# Editing an antibody Fv against a Paraglaciecola toxin

Our target is a toxin from Paraglaciecola sp. MB-3u-78: MKYKLHQEAIEDLKEIGRYTLKHHGKNQRNIYLQGINKHFESLADMPLMGRPRNEIKEGYYSSEYKKHVIFYLIQENFIEVLGVLHETMLPERHL

Our starting Fv, with its heavy chain (HC) and light chain (LC) each numbered sequentially: VH: QVQLKESGPGLVAPSQSLSITCTVSGFSLTDYDVHWVRQPPGKGLEWLGVIYDDDDTKYNSALMSRVSISKDNSKSQVFLKMKSLQTDDTAMYYCARLDISRTYYDEREEYWGQGTSVTVSS VL: QAVVTQESALTTSPGETVTLTCRSSTGAVGILHGANWVQEKPDHLFTGLIGGTSNRFPGVPARFSGSLIGDKAALTITGAQTEDEAIYFCALRYNGEYVFGGGTKLTVL

Backbone model:
């Protein structure tokens, strides 16, 4: 199974890239973004490894990668990555 | 101290172009994004666009063909350009350092300029 | 393009709890919209209150809270004070763009 990025997720990855470049340098940015991409591929291969998030919206799933949480939908032949949020944006992180 | 200050023409004739300069101090344009927002008299806010720390831009898609944002990092200046002005482009124009990211958390401060008034009138 | 809708005006009294809402024309407001709340006082004095739906900015009084209620984002002022009389804007994220609501004029009498 393959993955596709929603436009919102593309914008999120650009933001993450700008942040990690500024705070950690080019090498760490590349490592972090490559890690996220590998995680997308893992989710595409095993879509049910993520956590169901129907309390947010029916059919949503999430999966953590380091400081970020990936939100996605499972489609017939691919997963659609909806966004990549910082973990502090999740309600359960704030209680 | 973080400050943003807008400087614009005040009065513009219909169909002409607008240029506003935002001069920033207390931070580097290579470290922070700068947004443009306008407020027509007695009305709400309208987001115009953003220039990111890496010079990439994003615009309000309803205005995209008329709006251009650029900057000079060494002069600490951000530029808003709009073309084909009409009377309904009359507004207060603001530059702002907004914290609207959902991908990082440790930059949680917002700073707004005082705004500059632009009147489009024949 | 999406339209963000807020109450045009609300009236409350000191000590009361008031809730302002923020609706999207595209459907239910969720965590991915990243609701942002800004206060405007005279003369064009803007203060950020809430980002990412519920994250209060530093220095913002604890009586301000952000949440999702039903299909809307909400700003709740618990124990309103006279200095809270202001115009309140919400903004929602769509494809990396931001759309502000029309603003709610809050009167505290």
């Amino acid at each position: 199974m393959k993955y596709k990025l929603h436009q919102e997720a593309i914008e999120d990855l650009k933001e993450i890239g700008r942040y990690t470049l500024k705070h950690h340098g080019k090498n760490q940015r590349n490592i972090y973004l490559q890690g996220i991409n590998k995680h997308f591929e893992s989710l595409a291969d095993m879509p049910l490894m993520g956590r169901p998030r129907n309390e947010i919206k029916e059919g949503y799933y999430s999966s953590e990668y380091k400081k970020h949480v990936i939100f996605y939908l499972i489609q017939e032949n691919f997963i659609e990555v909806l966004g990549v949020l910082h973990e502090t944006m999740l309600p359960e992180r704030h209680l | 101290q973080v400050q943003l200050k807008e400087s614009g023409p005040g009065l513009v004739a219909p169909s002409q172009s607008l240029s506003i300069t935002c001069t920033v101090s207390g931070f580097s344009l290579t470290d922070y994004d700068v947004h443009w927002v306008r407020q027509p008299p007695g009305k709400g806010l309208e987001w115009l666009g953003v220039i990111y720390d890496d010079d990439d831009t994003k615009y309000n898609s309803a205005l995209m063909s008329r709006v251009s944002i650029s900057k000079d990092n060494s002069k600490s200046q951000v530029f808003l350009k709009m073309k084909s002005l009409q009377t309904d482009d009359t507004a207060m124009y603001y530059c702002a350092r907004l914290d609207i990211s959902r991908t990082y958390y440790d930059e949680r401060e917002e700073y707004w300029g005082q705004g500059t008034s632009v009147t489009v009138s024949s | 393009q999406a339209v963000v809708t807020q109450e045009s005006a609300l009236t409350t009294s000191p000590g009361e709890t008031v809730t302002l809402t923020c609706r999207s024309s595209t459907g239910a407001v969720g965590i991915l919209h990243g609701a942002n709340w800004v206060q405007e006082k005279p003369d064009h004095l803007f203060t950020g209150l809430i980002g990412g739906t519920s994250n209060r900015f530093p220095g913002v009084p604890a009586r301000f809270s952000g949440s999702l209620i039903g299909d809307k984002a909400a700003l709740t002022i618990t124990g309103a004070q006279t200095e809270d009389e202001a115009i309140y804007f919400c903004a929602l994220r769509y494809n990396g763009e931001y759309v502000f609501g029309g603003g709610t004029k809050l009167t505290v009498l």

Every structure and outcome here is a computed prediction, and none comes from an experiment.

## Trial 1: LC Ile31Leu

We begin in CDR-L1 with LC Ile31Leu, which is predicted to bind about as well as the starting design. Isoleucine rests against target Ile56, Met89, Leu90 and Pro91, while leucine keeps Met89 and Leu90 and trades the others for Leu85. This looks like an even exchange of hydrophobic contacts, and the start remains the current lead.

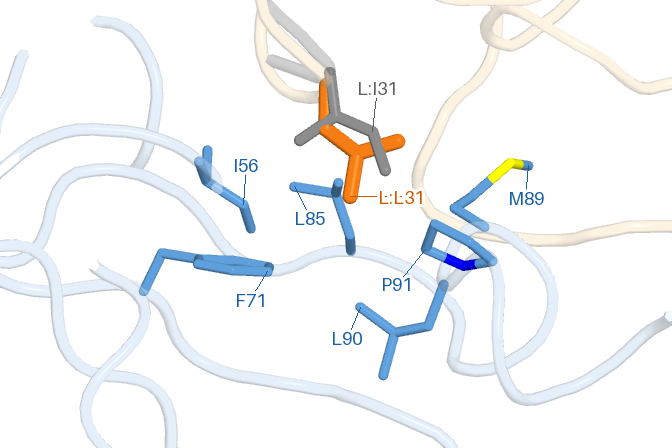
LC Ile31Leu, with the old side chain in gray, the new one in orange, and target residues including Ile56, Leu85, Met89 and Leu90 in blue. Each close-up shows one of several predicted models, with close polar atoms joined by dashes; some don't hold up in repeat predictions, and the text doesn't count them.

## Trial 2: LC Asn95Tyr

LC Asn95Tyr, in CDR-L3, leaves predicted binding essentially unchanged. The side chain's contact shifts from target Gln7 to His6, while the backbone keeps its hydrogen bond to target Glu8. That bond needs no particular side chain, which may explain the tolerance. We keep asparagine.

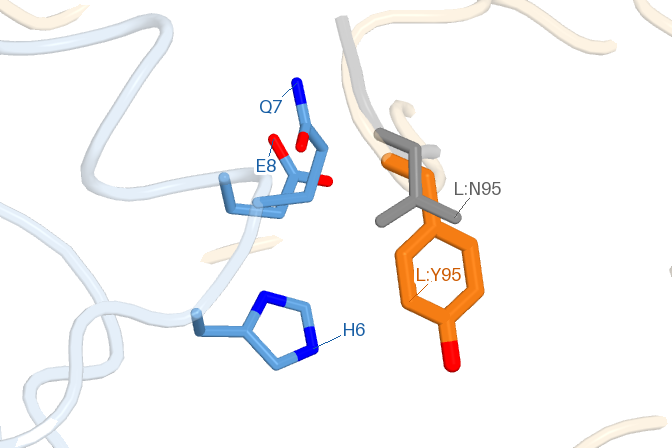
LC Asn95Tyr beside target His6, Gln7 and Glu8.

## Trial 3: HC Tyr104Pro, HC Tyr105Phe, LC Ile31Met

With HC Tyr104Pro and HC Tyr105Phe in CDR-H3, plus LC Ile31Met, the design is predicted to bind worse. HC Pro104 gives up target Tyr19 and makes a backbone hydrogen bond to His86. HC Phe105 stays on target His86, exchanging Thr88 for Tyr19 and His68, and LC Met31 retains only Ile56 and Leu90.

Next door, HC Thr103 loses its backbone bond to target His68, so the loop may be sitting differently. We cannot single out an edit, and we keep none.

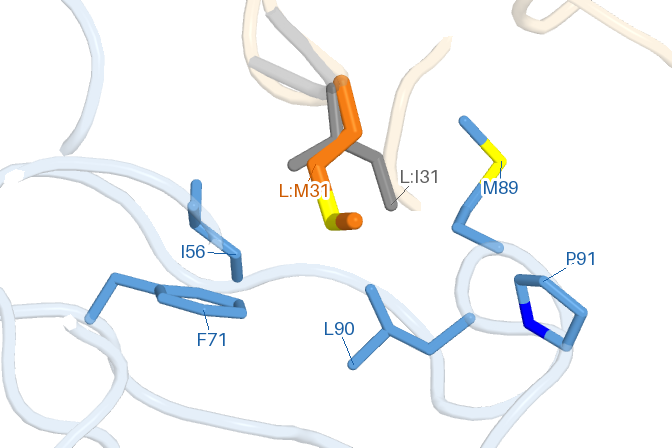
LC Ile31Met among target Ile56, Phe71, Met89, Leu90 and Pro91.

## Trial 4: LC Tyr94Trp

Back in CDR-L3, LC Tyr94Trp is predicted to bind much like the current lead. Both rings only graze target Glu8, so the larger one apparently finds no extra surface to use. Tyrosine stays.

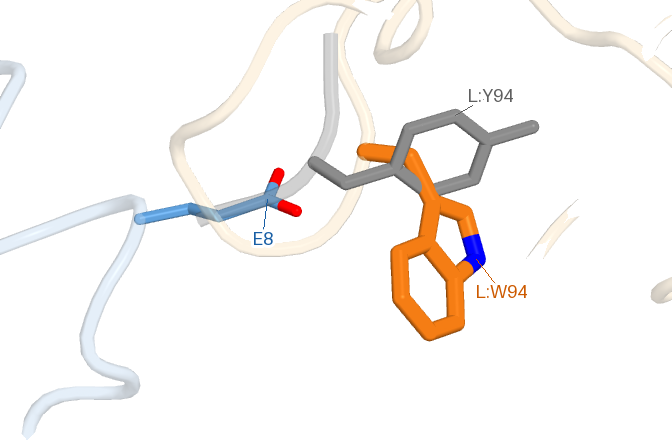
LC Tyr94Trp near target Glu8.

## Trial 5: HC Asp106Ser

HC Asp106Ser, in CDR-H3, makes no real difference to predicted binding. The aspartate lies against target Tyr19 and hydrogen-bonds to it, whereas serine has no lasting contact with the toxin. Notice that a hydrogen bond can go at little cost, perhaps because water is an equally good partner. The current lead stands.

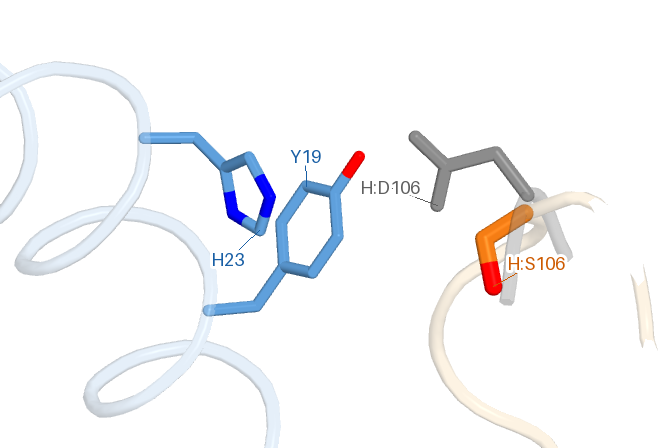
HC Asp106Ser with target Tyr19 and His23.

## Trial 6: LC Leu32Glu

Next comes LC Leu32Glu in CDR-L1, and the design is predicted to bind worse. Leucine nestles among target Tyr60, Phe71 and Leu85. Glutamate offers only a hydrogen bond to Tyr60, and neighboring LC Ile31 loses target Ile56. A charged group is probably a poor substitute on this oily patch, so we retain leucine.

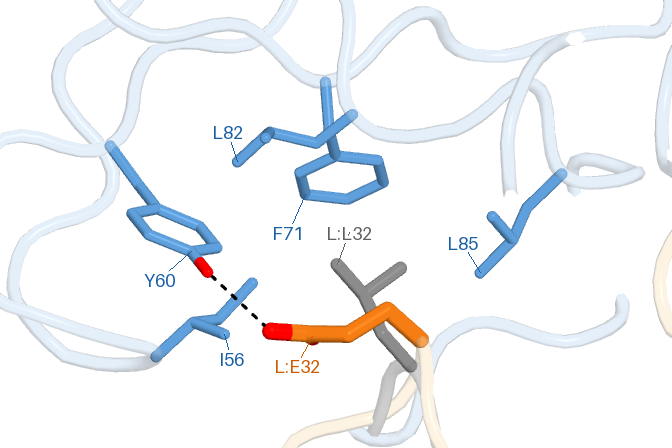
LC Leu32Glu with target Ile56, Tyr60, Phe71, Leu82 and Leu85.

## Trial 7: HC Arg102Gly, HC Thr103Ala, LC Leu32Pro

The combination of HC Arg102Gly, HC Thr103Ala and LC Leu32Pro is predicted to bind worse. In CDR-H3, glycine forfeits the arginine's salt bridges to target Glu8 and Asp12 and its contact with Leu85. Alanine loses the threonine's hydrogen bond to target Glu15 and its contact with Asp12. The backbone bonds to target His86 and His68 survive, and LC Pro32 swaps Tyr60 for Leu82.

Lost partners for the toxin's acidic helix are a plausible cause, though the edits are not separated. All are dropped.

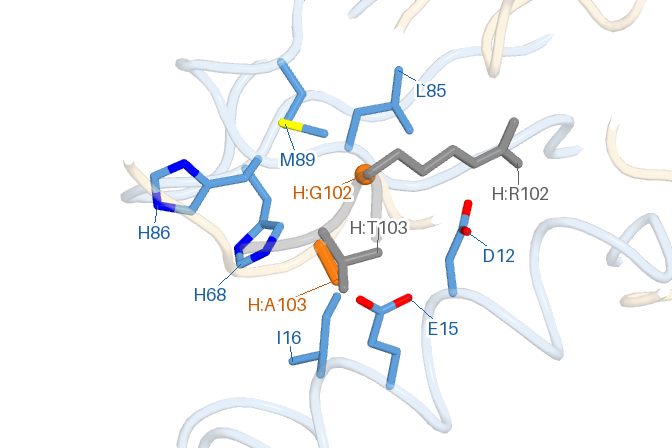
HC Thr103Ala and HC Arg102Gly with target residues including Asp12, Glu15, His68 and His86.

## Trial 8: HC Tyr104Leu

On its own, HC Tyr104Leu is predicted to bind worse than the current lead. Both side chains touch target Tyr19, so the contacts alone do not explain the drop. A flat aromatic ring may simply fit there better than a branched chain. We hold on to tyrosine.

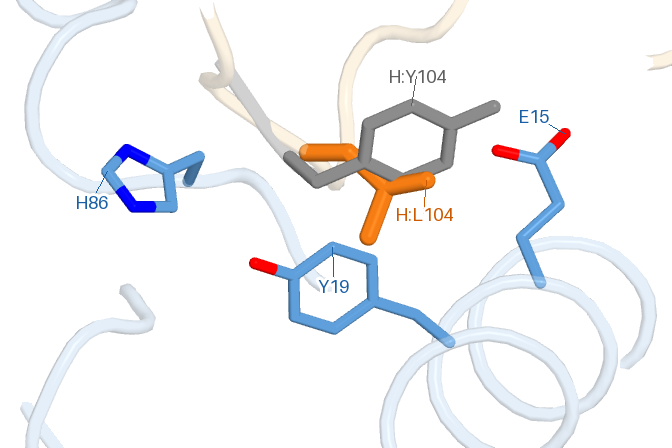
HC Tyr104Leu with target Glu15, Tyr19 and His86.

## Trial 9: LC Tyr94Gln

With LC Tyr94Gln, predicted binding holds level. Glutamine, like the aromatic rings, just brushes target Glu8, suggesting that this side chain contributes little. Elsewhere, HC Lys58 loses its salt bridge to target Glu11 without evident cost. We do not carry the edit forward.

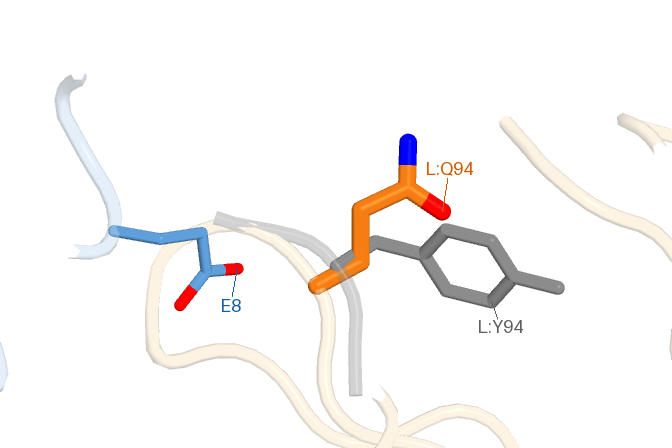
LC Tyr94Gln near target Glu8.

## Trial 10: LC Gly52Leu

In CDR-L2, LC Gly52Leu is predicted to bind neither better nor worse. Glycine scarcely reaches target Met89, and leucine settles against it. The added hydrophobic contact seems too modest to matter, and glycine remains.

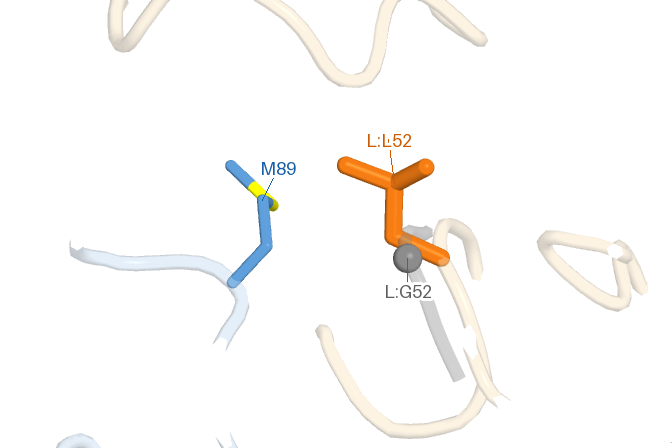
LC Gly52Leu beside target Met89.

## Trial 11: HC Ser101Arg

HC Ser101Arg, in CDR-H3, is predicted to bind better. Serine hydrogen-bonds to target Glu15, while arginine lies against that residue without forming a salt bridge. Now look at the neighbors. HC Arg102 gains a backbone hydrogen bond to target Glu15, and HC Tyr104 adds Ile16 and His68, although HC Tyr105 loses Thr88 and LC Ile31 loses Pro91.

The gain may come from a better-seated loop, helped by positive charge near an acidic surface. This becomes the current lead.

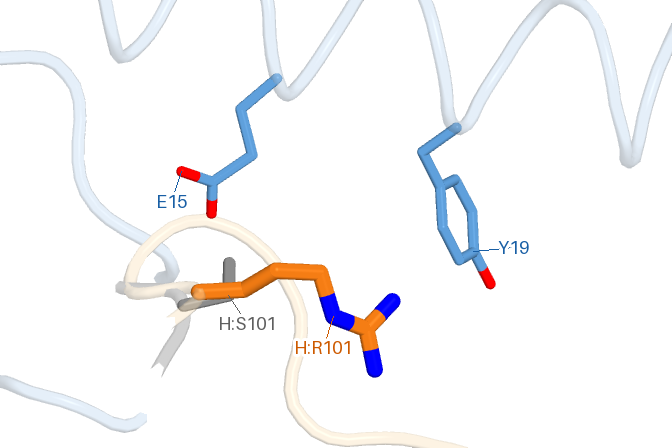
HC Ser101Arg with target Glu15 and Tyr19.

## Trial 12: HC Lys58Arg, LC Ile31Tyr, LC Asn95Gly

Together, HC Lys58Arg, LC Ile31Tyr and LC Asn95Gly give a design predicted to bind worse. HC Arg58, in CDR-H2, preserves the salt bridge to target Glu11. LC Tyr31 keeps target Leu90 and reaches Pro91, but leaves Ile56, Leu85 and Met89. LC Gly95 gives up target Gln7 while keeping its backbone bond to Glu8, and adjacent LC Gly96 loses its own bond to Glu8.

Either light-chain loop could account for the decline. The current lead is unchanged.

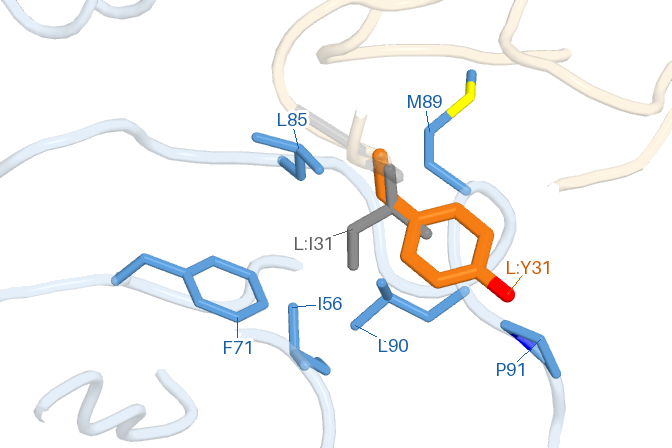
LC Ile31Tyr with target residues including Ile56, Leu85, Leu90 and Pro91.

## Trial 13: HC Asp106Arg

Reversing a charge with HC Asp106Arg yields a design predicted to bind worse. Arginine abandons target Tyr19 and only skims His23, while HC Tyr104 loses target His68 and HC Tyr105 loses Met89. New salt bridges from HC Asp31 to target Lys22 and HC Asp56 to Arg18 do not rescue it.

Remember that serine also lost Tyr19, harmlessly. The likelier problem is therefore arginine's bulk, or its charge near target Lys22. Aspartate stays.

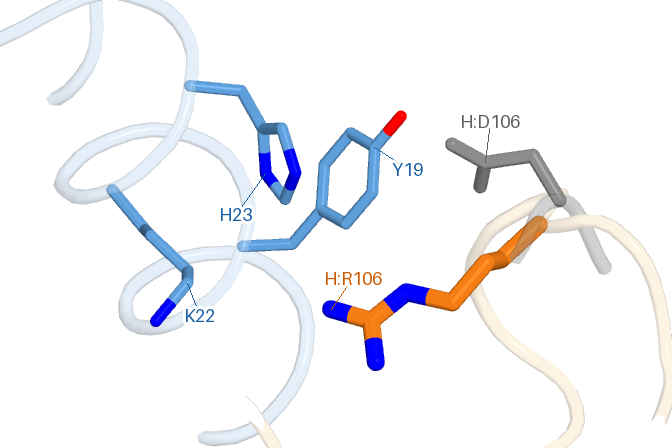
HC Asp106Arg with target Tyr19, Lys22 and His23.

## Trial 14: HC Tyr52Phe, HC Asp53Asn, HC Asp56Asn

In CDR-H2, HC Tyr52Phe, HC Asp53Asn and HC Asp56Asn are jointly predicted to bind worse. HC Phe52 leaves target Arg18 and hardly meets Glu11. The aspartates had only glancing contacts with target Lys14, Arg18 and Lys22, and the asparagines manage even less. HC Asp31 also loses target Lys22, while HC Asp33 comes close to the like-charged target Glu15.

Removing negative charge opposite a basic patch may hurt, but so may losing the tyrosine hydroxyl. We discard the set.

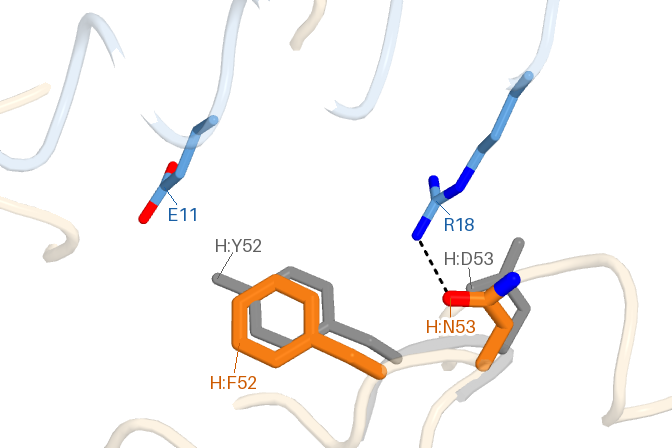
HC Tyr52Phe and HC Asp53Asn near target Glu11 and Arg18, with the old binder laid onto the new pose.

## Trial 15: HC Arg102Glu, LC Arg93Tyr, LC Gly96Pro

The design carrying HC Arg102Glu, LC Arg93Tyr and LC Gly96Pro is predicted to bind far worse. It cannot be placed reliably on the toxin, so we can only consider what is removed. In the current lead, both arginines form salt bridges with target Glu8 and Asp12, LC Arg93 also pairs with Glu15, and the LC Gly96 backbone bonds to Glu8.

Glutamate would face like charges, tyrosine is neutral, and proline has no backbone NH to donate. Any of these could contribute, and none is kept.

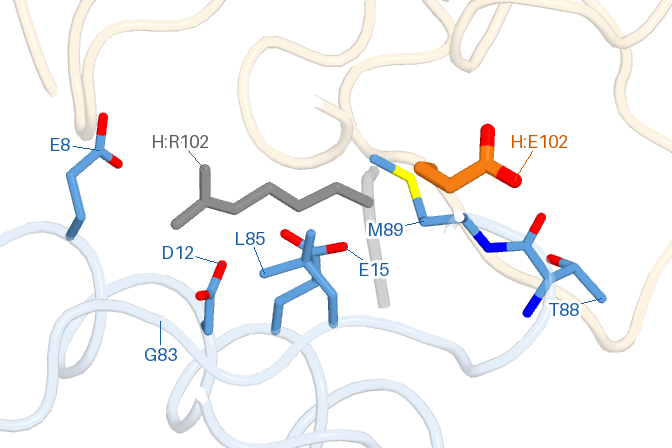
HC Arg102Glu laid onto the earlier design's pose, with target residues including Glu8, Asp12, Glu15 and Leu85.

## Trial 16: HC Tyr52Ala

Taken alone, HC Tyr52Ala is predicted to bind worse. Tyrosine leans on target Arg18, which alanine can hardly reach. HC Asp54 loses that arginine too, HC Asp31 loses packing against target Lys22, and HC Asp56 approaches the like-charged target Glu11. Alanine seems to remove a support for CDR-H2 and supply nothing in return, so we pass on it.

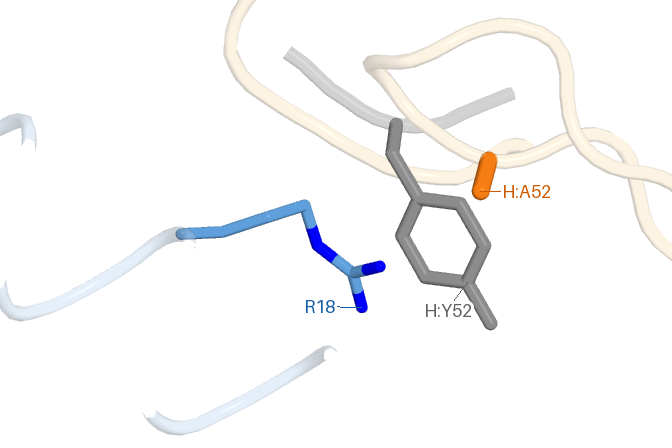
HC Tyr52Ala beside target Arg18.

## Trial 17: LC Ile31Glu

We return to CDR-L1 with LC Ile31Glu, which is predicted to bind better. Isoleucine touches target Ile56, Leu85, Met89 and Leu90, whereas glutamate touches just Pro91, so the contacts do not explain the gain. Attraction to nearby target Arg93 is a possibility, although no salt bridge appears in this model. The edit joins HC Arg101 in the current lead.

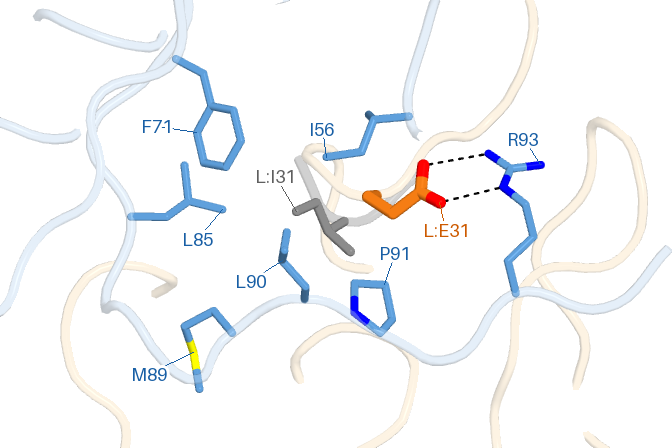
LC Ile31Glu with target residues including Ile56, Leu90, Pro91 and Arg93.

## Trial 18: HC Tyr52Asp, HC Tyr105Pro, LC Tyr94Ser

Combining HC Tyr52Asp, HC Tyr105Pro and LC Tyr94Ser gives a design predicted to bind better. HC Asp52 trades contact with target Arg18 for a salt bridge to Lys14, despite the like-charged Glu11 nearby. HC Asp53 now pairs with target Arg18, and HC Asp56 with Lys14. HC Pro105 keeps target Met89 and adds His86, while LC Ser94 stays at the fringe of Glu8.

Unlike alanine or phenylalanine at HC 52, aspartate can answer the basic patch with a charge. That is a plausible reason, but no edit is isolated, and we carry all three forward.

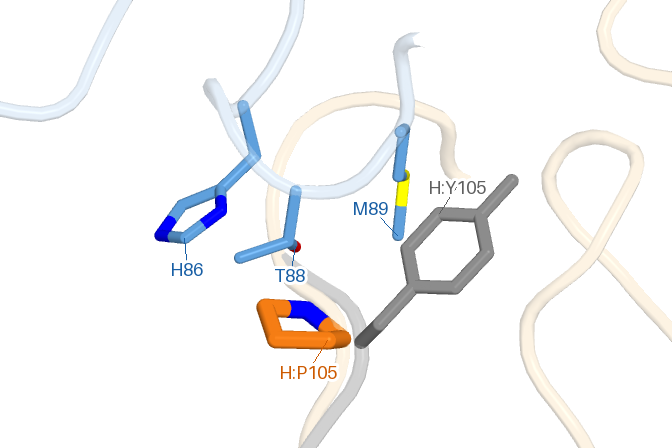
HC Tyr105Pro with target His86, Thr88 and Met89.

## What the toxin wants from a binder

That last design is the best overall, and it is predicted to bind far better than the start. It carries HC Tyr52Asp, HC Ser101Arg, HC Tyr105Pro, LC Ile31Glu and LC Tyr94Ser.

Its sequence is: VH: QVQLKESGPGLVAPSQSLSITCTVSGFSLTDYDVHWVRQPPGKGLEWLGVIDDDDDTKYNSALMSRVSISKDNSKSQVFLKMKSLQTDDTAMYYCARLDIRRTYPDEREEYWGQGTSVTVSS VL: QAVVTQESALTTSPGETVTLTCRSSTGAVGELHGANWVQEKPDHLFTGLIGGTSNRFPGVPARFSGSLIGDKAALTITGAQTEDEAIYFCALRSNGEYVFGGGTKLTVL

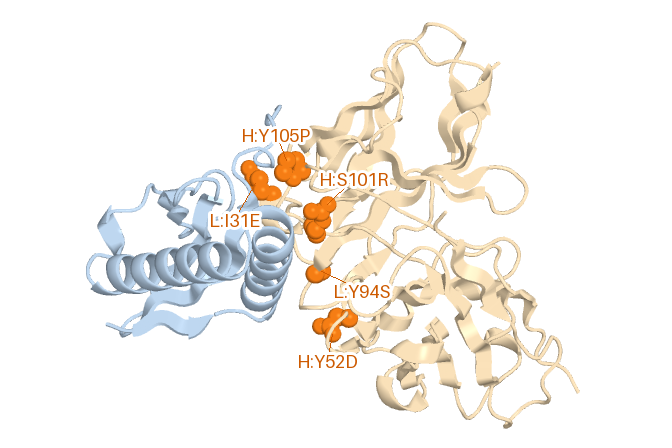
The whole final complex, with the target in pale blue, the binder in pale orange, and side chains that differ from the start as orange spheres.

So what do the predictions favor? First, they favor matching the charges on the toxin's helix. Arginines at HC 101, HC 102 and LC 93 face the acidic stripe of target Glu8, Asp12 and Glu15, supported by a hydrogen bond from HC Thr103. Aspartates at HC 52, 53 and 56 meet target Lys14 and Arg18, and HC Glu107 meets Lys22. Much of this evidence comes from grouped edits, so the pattern is firmer than any one residue's role.

Second, they favor a close fit. Tyrosine at HC 104 covers target Ile16, Tyr19, His68 and His86, and leucine at LC 32 fills the patch of Tyr60, Phe71, Leu82 and Leu85. Backbone hydrogen bonds tie CDR-H3 to target His68 and His86, CDR-L3 to Glu8, and the light-chain framework to His94. At LC 31 they favor glutamate, which in the final model forms a salt bridge with target Arg93.

Substitutions at LC 52, 94 and 95 make little predicted difference on their own. The predictions argue against glutamate at LC 32, leucine at HC 104, arginine at HC 106 and alanine at HC 52, and most strongly against stripping away the arginines and backbone bond that together hold the acidic stripe.